# An antibody Fv against a Ruminococcus thioredoxin family protein

The target was a thioredoxin family protein from Ruminococcus, possibly a single domain of it. The site ran from W31 into the helix bearing N33, P34, K36, I37 and T41, and took in the segments I58 to T65, I70 to V73 and S89 to K94.

Target sequence: MLLLPVIEIRGNSKEIFNNKDLYIVDFYASWCNPCKILLPTIEEVGRKENITIYKCNIDDNTELTKNFHIMSVPTLVFVKDGQEMKRLSGVHSKDEILTEYYSLRDSEL

Starting Fv: VH: EVQLQQSGTVLARPGASVKMSCKASGYTFTNYAMHWVKQRPGQGLEWIGTISPKSGVTSYNQKFKGKAKLTAVTSASTAYMEVSSLTNEDSAVYYCTRGGYYGDNLFDYWGQGTSVTVSS VL: DVLMTQTPLSLPVSLGDQASISCRSSQSLSYENVNTGLEWYLQKPGQSPKLLIYKISNRYSGVPDRFSGSGSGTDFTLKISRVEAEDLGVYYCFQNLLTYTFGGGTKLEIK

Here is the predicted structure of the unmutated complex.
């Protein structure tokens, strides 16, 4: 089985909710240049830390975007067992993202 | 041909709000983001914010959060900007401009501008 | 925010002269795997701005080849090889990487 740490969501797919592990959803837009600056950090976090990150283009996934109540981009949403645990808006460093991820991973529920 | 037709000149009093429009034609409205730009008399250009007509998601210059509100009505191919709590500093020409096709971020077509004058 | 500083503020020329306009960003616009979103716009009197150059050096459709852009990092330049009357107006540089910021403008005018 191929495990791709950074995965593009297509067509408002809700298959991400079948993943019960802790993961991150990166809501972005093609017109959002801060999102493009965040991308290398997202790739590094996903690849080097083996953290599953779903990329969600808000203009290609409008229903999913509305379901998460996304009001701005970029927005990182941390999801565990299908439930949103936390979100970060704007550009963040690798260290900030990892601090939040491991804090959530180490906590019960 | 691509056109962005903006609403007419506004004369307003301090403390009021103004809502201006930008009607798009000649392209698929939901395929391009819409940006708004301010130009005070004798001054340069300042980006206010962006709206995706498709998703309704916005991004604002921090300076204009709470001052400007961007909306879009896709069925009318029209973007709107409301500027609130007007002061003399809000007297300007306001442009709408289309972002480039997804990924390009080019301001390739501009409206003619809406002039707003705030007088006491 | 990324500040964009243009020099000079006013550039008087004779028709046929070469003109050079400088734009400096407060931080580098070079990011790995990201095209530098450095653009140039011309605003003629009474008109809306018009796109001239994107991605540092690419001319937009219909822009004459006497316009050229160059630069990297924090330093960018627009050159006009032979100024014509239709080139007069205010030139703005613009960055689209961290939010969106315009330079303060450079007025190209006849001596």
């Amino acid at each position: 089985m191929l495990l791709l740490p950074v995965i593009e969501i297509r067509g408002n797919s809700k298959e991400i909710f079948n993943n019960k592990d802790l993961y991150i959803v990166d809501f972005y837009a093609s017109w959002c240049n801060p999102c493009k600056i965040l991308l290398p950090t997202i790739e590094e976090v996903g690849r080097k830390e083996n953290i599953t990150i779903y990329k969600c283009n808000i203009d290609d996934n409008t229903e999913l975007t509305k379901n998460f109540h996304i009001m701005s981009v970029p927005t990182l949403v941390f999801v565990k067992d299908g439930q949103e645990m936390k979100r970060l808006s704007g550009v963040h460093s690798k260290d900030e993202i990892l601090t939040e991820y491991y804090s959530l991973r180490d906590s019960e529920l | 041909e691509v056109q962005l037709q903006q609403s007419g000149t506004v004369l307003a009093r301090p403390g009021a709000s103004v809502k201006m429009s930008c009607k798009a034609s000649g392209y698929t409205f939901t395929n391009y983001a819409m940006h708004w730009v301010k130009q005070r008399p004798g001054q340069g250009l300042e980006w206010i914010g962006t709206i995706s007509p498709k998703s309704g998601v916005t991004s604002y210059n921090q300076k204009f959060k709470g001052k400007a509100k961007l909306t879009a009505v896709t069925s009318a191919s029209t973007a709107y900007m409301e500027v609130s709590s007007l002061t003399n500093e809000d007297s300007a020409v306001y442009y709408c401009t289309r972002g480039g096709y997804y990924g390009d971020n080019l301001f390739d077509y501009w409206g003619q501008g809406t002039s707003v004058t705030v007088s006491s | 925010d990324v500040l964009m500083t243009q020099t000079p503020l006013s550039l008087p020329v004779s028709l046929g002269d070469q003109a050079s306009i400088s734009c400096r960003s407060s931080q580098s616009l070079s990011y790995e795997n990201v095209n530098t979103g450095l653009e140039w716009y011309l605003q003629k009197p009474g008109q809306s701005p018009k796109l001239l150059i994107y991605k540092i050096s690419n001319r937009y459709s219909g822009v004459p080849d006497r316009f050229s852009g160059s630069g990297s990092g924090t330093d960018f330049t627009l050159k006009i090889s032979r100024v014509e009357a239709e080139d007069l107006g205010v030139y703005y540089c613009f960055q689209n990487l961290l939010t969106y910021t315009f330079g303060g403008g450079t007025k190209l005018e006849i001596k």

Heavy and light chain residues are marked H: and L:, target residues have no prefix, and numbering is sequential along each chain. All structures were computed, and every change in binding reflects a model's assessment of the interface rather than a measurement.

At the outset, H:A33, H:T50, H:S52 and H:S59 surrounded W31, CDR-H2 hydrogen-bonded to D59, and the light chain lay against N33, K36 and I37. Each design made two swaps in the incumbent, the best design up to that point.

## CDR-H2 and CDR-L1, on either side of W31

H:V57F with L:Y31L was predicted to boost binding. The valine had reached only I58 and S72, whereas the phenylalanine packed against W31, I58, T65 and I70 through V73, a largely nonpolar patch suited to a broad ring. The leucine lay on V91, where the tyrosine had used I37. The pose shifted, H:K54 formed a salt bridge with D60, and H:S59 bonded to the M71 backbone. Neither swap could take sole credit, and the pair became the incumbent.

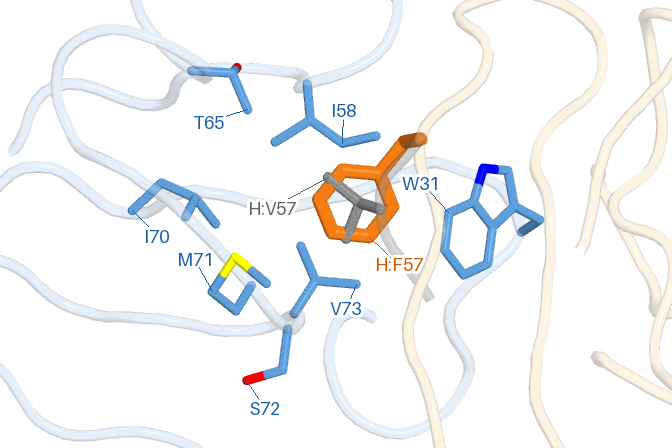
H:V57F among W31, I58, T65 and I70 to V73, with the old side chain gray, the new one orange and target residues blue. Each close-up shows one of several predicted models, with close polar atoms joined by dashes; some don't hold up in repeat predictions, and the text doesn't count them.

Predicted affinity fell sharply with H:S55Y and L:L31V. The serine had hydrogen-bonded to D59 and the leucine had rested on V91, but the variant could not be placed reliably. Tyrosine may have been too bulky beside D59, or valine too short.

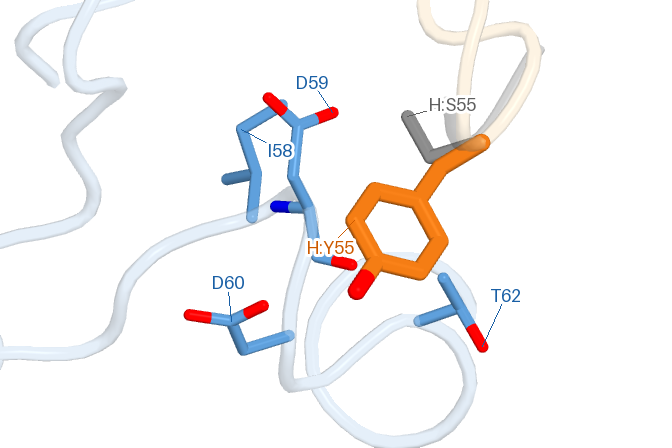
H:S55Y near I58, D59, D60 and T62, with the variant laid onto the earlier pose.

H:Y101I with L:L31R came out far behind in the prediction. The tyrosine's packing on S30 and W31 disappeared, and the arginine only grazed I37. Although L:L98 took up V91, trading a ring and a leucine for these residues probably cost too much packing.

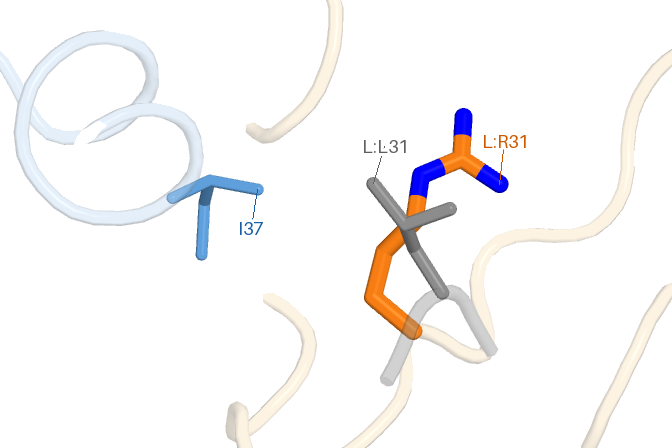
L:L31R beside I37, with the old binder laid onto the new pose.

Pairing H:S55F with H:Y102R was predicted to destabilize the complex severely, and no trustworthy pose emerged. Phenylalanine could not supply the serine's bond to D59, and arginine put a positive charge where the tyrosine had skimmed K36. Both rings tried at H:55 had now fared badly, though neither alone.

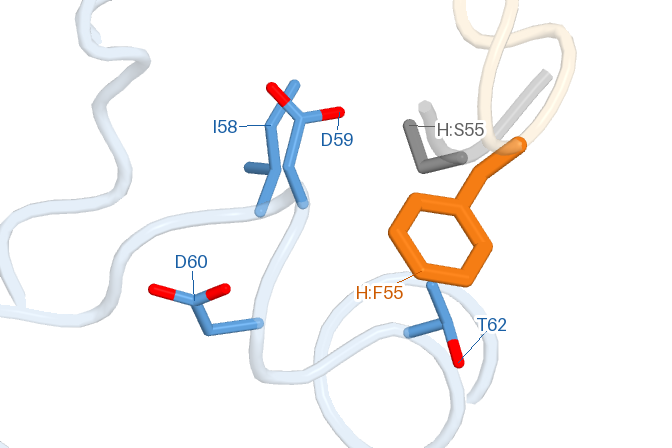
H:S55F near I58, D59, D60 and T62.

With H:F57L and L:L31A, predicted binding was much weaker. The binding mode became uncertain, plausibly because both side chains shrank, one over the patch around I58 and the other over V91.

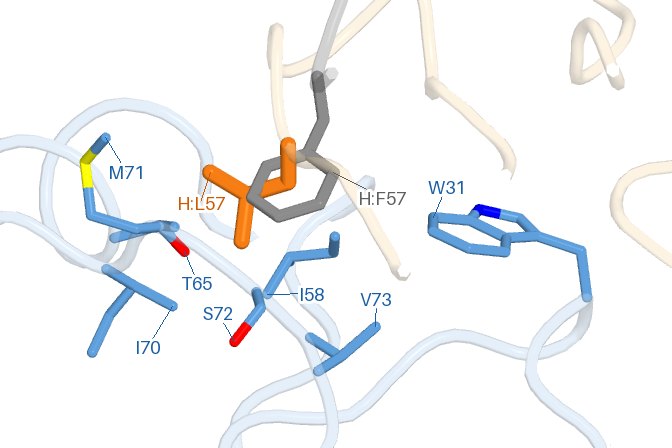
H:F57L with W31, I58, T65 and I70 to V73.

H:T50Y with H:F57V was predicted to diminish binding greatly, again without a dependable pose. Restoring valine gave up the ring's reach, and tyrosine may have crowded W31, against which the small threonine had fitted.

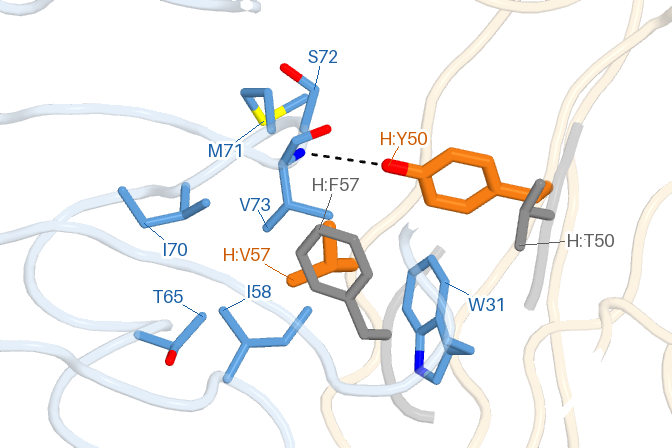
H:F57V and H:T50Y with W31, I58, T65 and I70 to V73.

## The loops at D60 and M71

H:K54R with H:N105G left predicted affinity essentially unchanged. Arginine kept the lysine's packing on D59 and salt bridge to D60, suggesting that either positive residue served. Glycine lost most of the asparagine's contact with N33, and L:N96 also let go of it. The incumbent stayed.

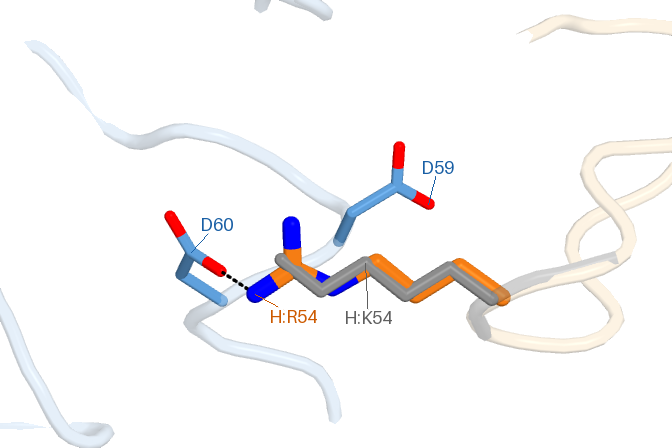
H:K54R beside D59 and D60.

H:S59L with H:N105T came out behind in the prediction. Leucine packed on S72 but had no hydroxyl for the M71 backbone, and threonine made no lasting contact with N33. Since losing most of that N33 contact had just been tolerated, the missing hydrogen bond was the likelier cost.

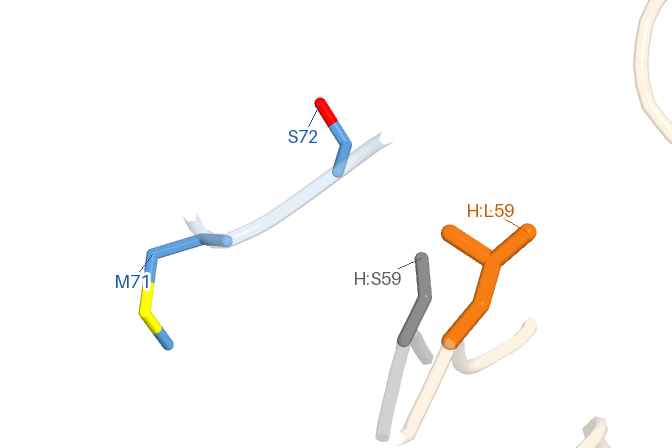
H:S59L beside M71 and S72.

## The helix from N33 to E44

Predicted affinity rose with L:E32D and L:V34N. The glutamate had sat near the like-charged E44, while the shorter aspartate merely brushed T41, S93 and K94. Asparagine gave up the valine's packing on I37, and H:D104 gained a salt bridge to K36. Better electrostatics may have outweighed the lost packing, and this design became the incumbent.

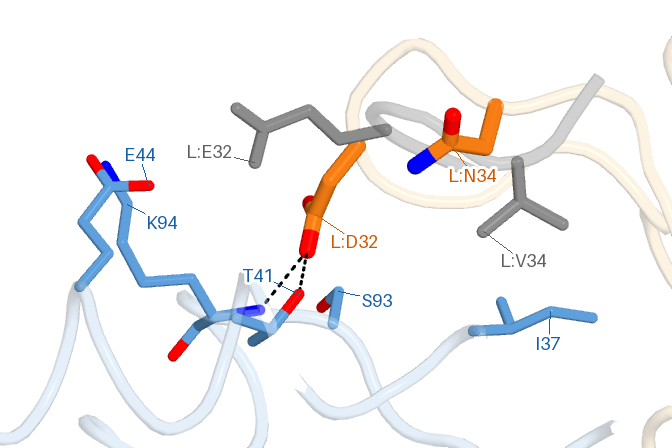
L:E32D and L:V34N with I37, T41, E44, S93 and K94.

H:Y102L with L:L97A made no appreciable difference to predicted binding. The backbone bond from H:102 to K36 went, and alanine only skimmed the surface around I37, on which the leucine had packed. A new backbone bond from L:N96 to N33 may have compensated, but the swaps were not kept.

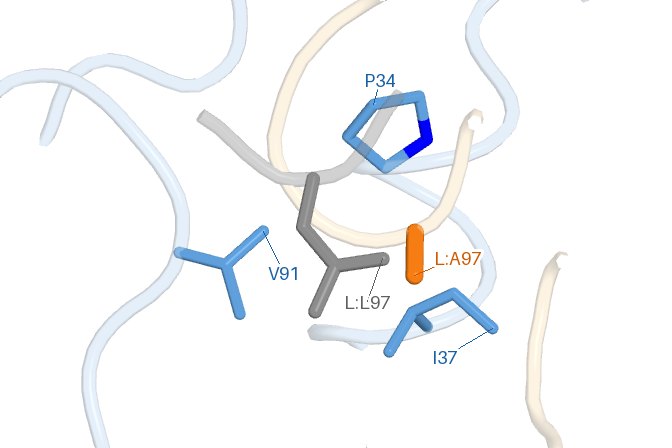
L:L97A near P34, I37 and V91.

H:G103K with L:L97E was predicted to destabilize the complex markedly. The lysine's backbone bonded to K36, which the glycine had hardly touched, and glutamate still packed on I37. However, the H:D104 salt bridge vanished, as did hydrogen bonds from H:S52 to W31 and H:S59 to M71. A positive charge beside K36 and an acid against nonpolar I37 were both plausible liabilities.

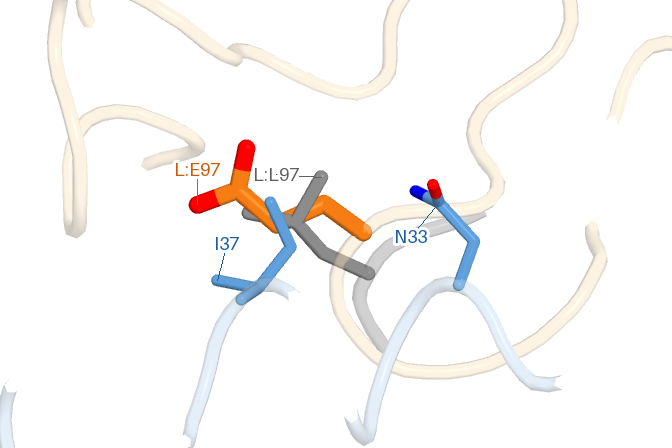
L:L97E near N33 and I37, with the old binder laid onto the new pose.

Predicted binding was weaker for H:G100L with L:L97A. Leucine extended the glycine's faint contact with W31 to C32 and N33 without packing firmly, and alanine again loosened the hold on I37. Because L:L97A had appeared in a neutral design, suspicion fell on replacing the glycine.

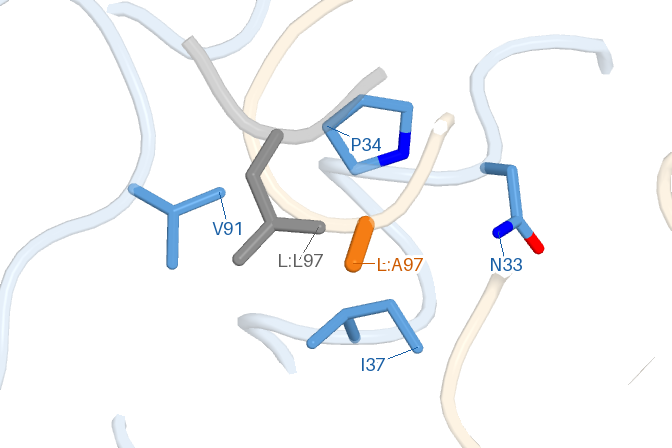
L:L97A near N33, P34, I37 and V91.

## The I58 patch and the CDR3 loops

H:F57Q with L:T36D made predicted affinity fall steeply. Glutamine reached only I58 and T62, abandoning most of the ring's patch, and aspartate lost the threonine's light touch on I37. The pose shifted and H:K54 parted from D59 and D60. Every design that removed H:F57 had done badly, though always with a second swap present.

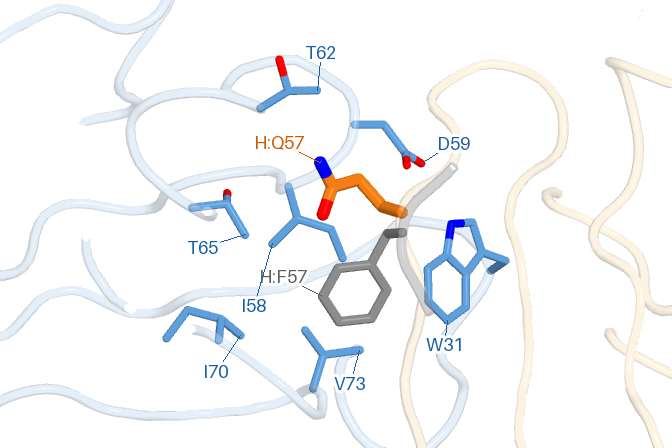
H:F57Q with W31, I58, D59, T62, T65, I70 and V73.

The prediction put H:G103R with L:Y100H far behind. Arginine, like the glycine, scarcely met K36, and histidine lost the tyrosine's slight contact with P34. As with lysine at H:103, the salt bridge from H:D104 to K36 broke, hinting that a positive residue there disrupted the pairing.

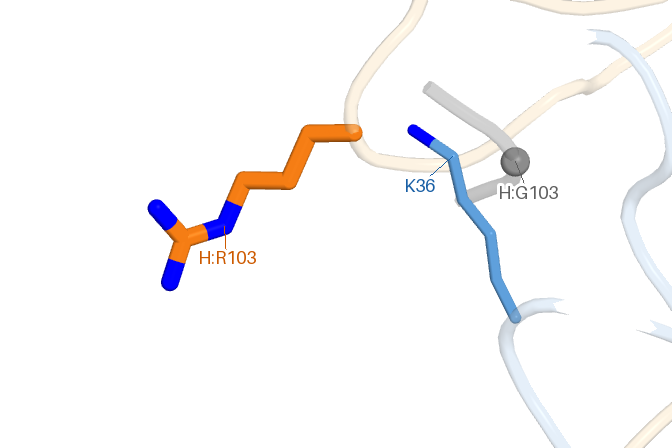
H:G103R beside K36, with the old binder laid onto the new pose.

H:T58L with L:N96Q was predicted to stabilize the complex. H:58 remained marginal to M71, while the longer glutamine kept the asparagine's hydrogen bond to N33 and added packing on N33, P34 and I37. That was the more visible gain, although the K36 salt bridge was lost and L:D32 came near E44. The pair took over as incumbent.

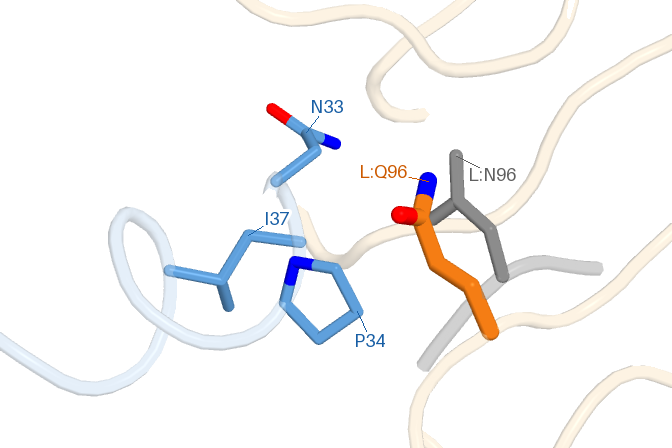
L:N96Q against N33, P34 and I37.

## The light chain between N33 and K94

L:G37S with L:Y100D was predicted to diminish binding heavily. Serine bonded to N33, where the glycine had only grazed I37, but L:Q96 lost its hold on both residues, perhaps displaced. Aspartate also forfeited the tyrosine's touch on P34.

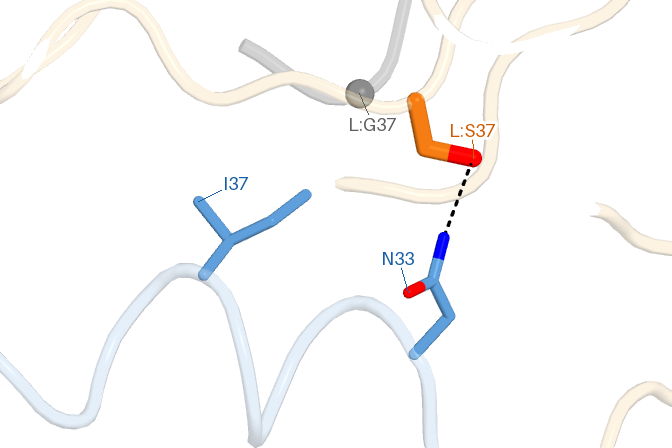
L:G37S near N33 and I37.

Predicted binding was stronger with H:F107E and L:D32E, which were kept. Neither residue at H:107 steadily touched the target, so any effect there was presumably indirect. At L:32, the aspartate had been close to E44, whereas the restored glutamate hydrogen-bonded to T41 and the K94 backbone and packed on K94. H:Y101 also settled on N33 and K36. Glutamate had itself sat near E44 earlier, so its value apparently depended on the surrounding loops.

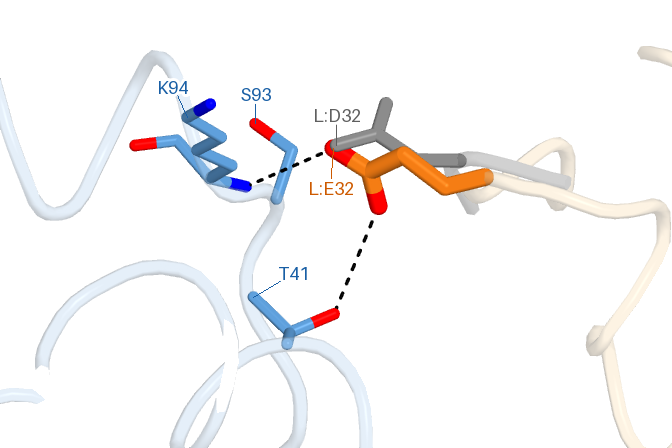
L:D32E with T41, S93 and K94.

## What the target wants

That design was the best overall, far ahead of the start in predicted binding and with a confidently modelled interface. It carried H:V57F, H:T58L, H:F107E, L:Y31L, L:V34N and L:N96Q.

Final Fv: VH: EVQLQQSGTVLARPGASVKMSCKASGYTFTNYAMHWVKQRPGQGLEWIGTISPKSGFLSYNQKFKGKAKLTAVTSASTAYMEVSSLTNEDSAVYYCTRGGYYGDNLEDYWGQGTSVTVSS VL: DVLMTQTPLSLPVSLGDQASISCRSSQSLSLENNNTGLEWYLQKPGQSPKLLIYKISNRYSGVPDRFSGSGSGTDFTLKISRVEAEDLGVYYCFQQLLTYTFGGGTKLEIK

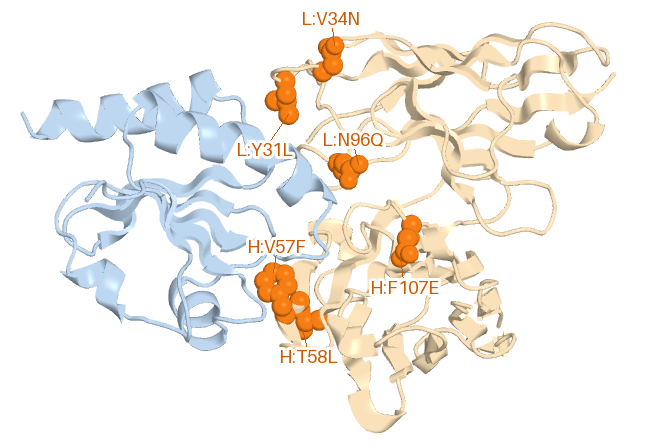
The final complex, with the target pale blue, the binder pale orange and side chains that differ from the start as orange spheres.

The predictions favored phenylalanine at H:57 across W31, I58, T65 and I70 to S72, with small residues at H:33, H:50 and H:52 around W31. They favored serines at H:52 and H:55 for D59, serine at H:59 for the M71 backbone, and lysine or arginine at H:54 for D60. Along the helix and the V91 loop, the preferred design used tyrosines at H:101 and L:100, leucines at L:31 and L:97, glutamine at L:96 against I37, and glutamate at L:32 reaching T41 and K94.

With the caution that swaps always came in pairs, the predictions argued against rings at H:50 or H:55, smaller residues at H:57 or L:31, charges at L:31 or L:97, and positive residues at H:103 near K36. They also favored leaving the glycines at H:100 and L:37, and the tyrosine at L:100, in place.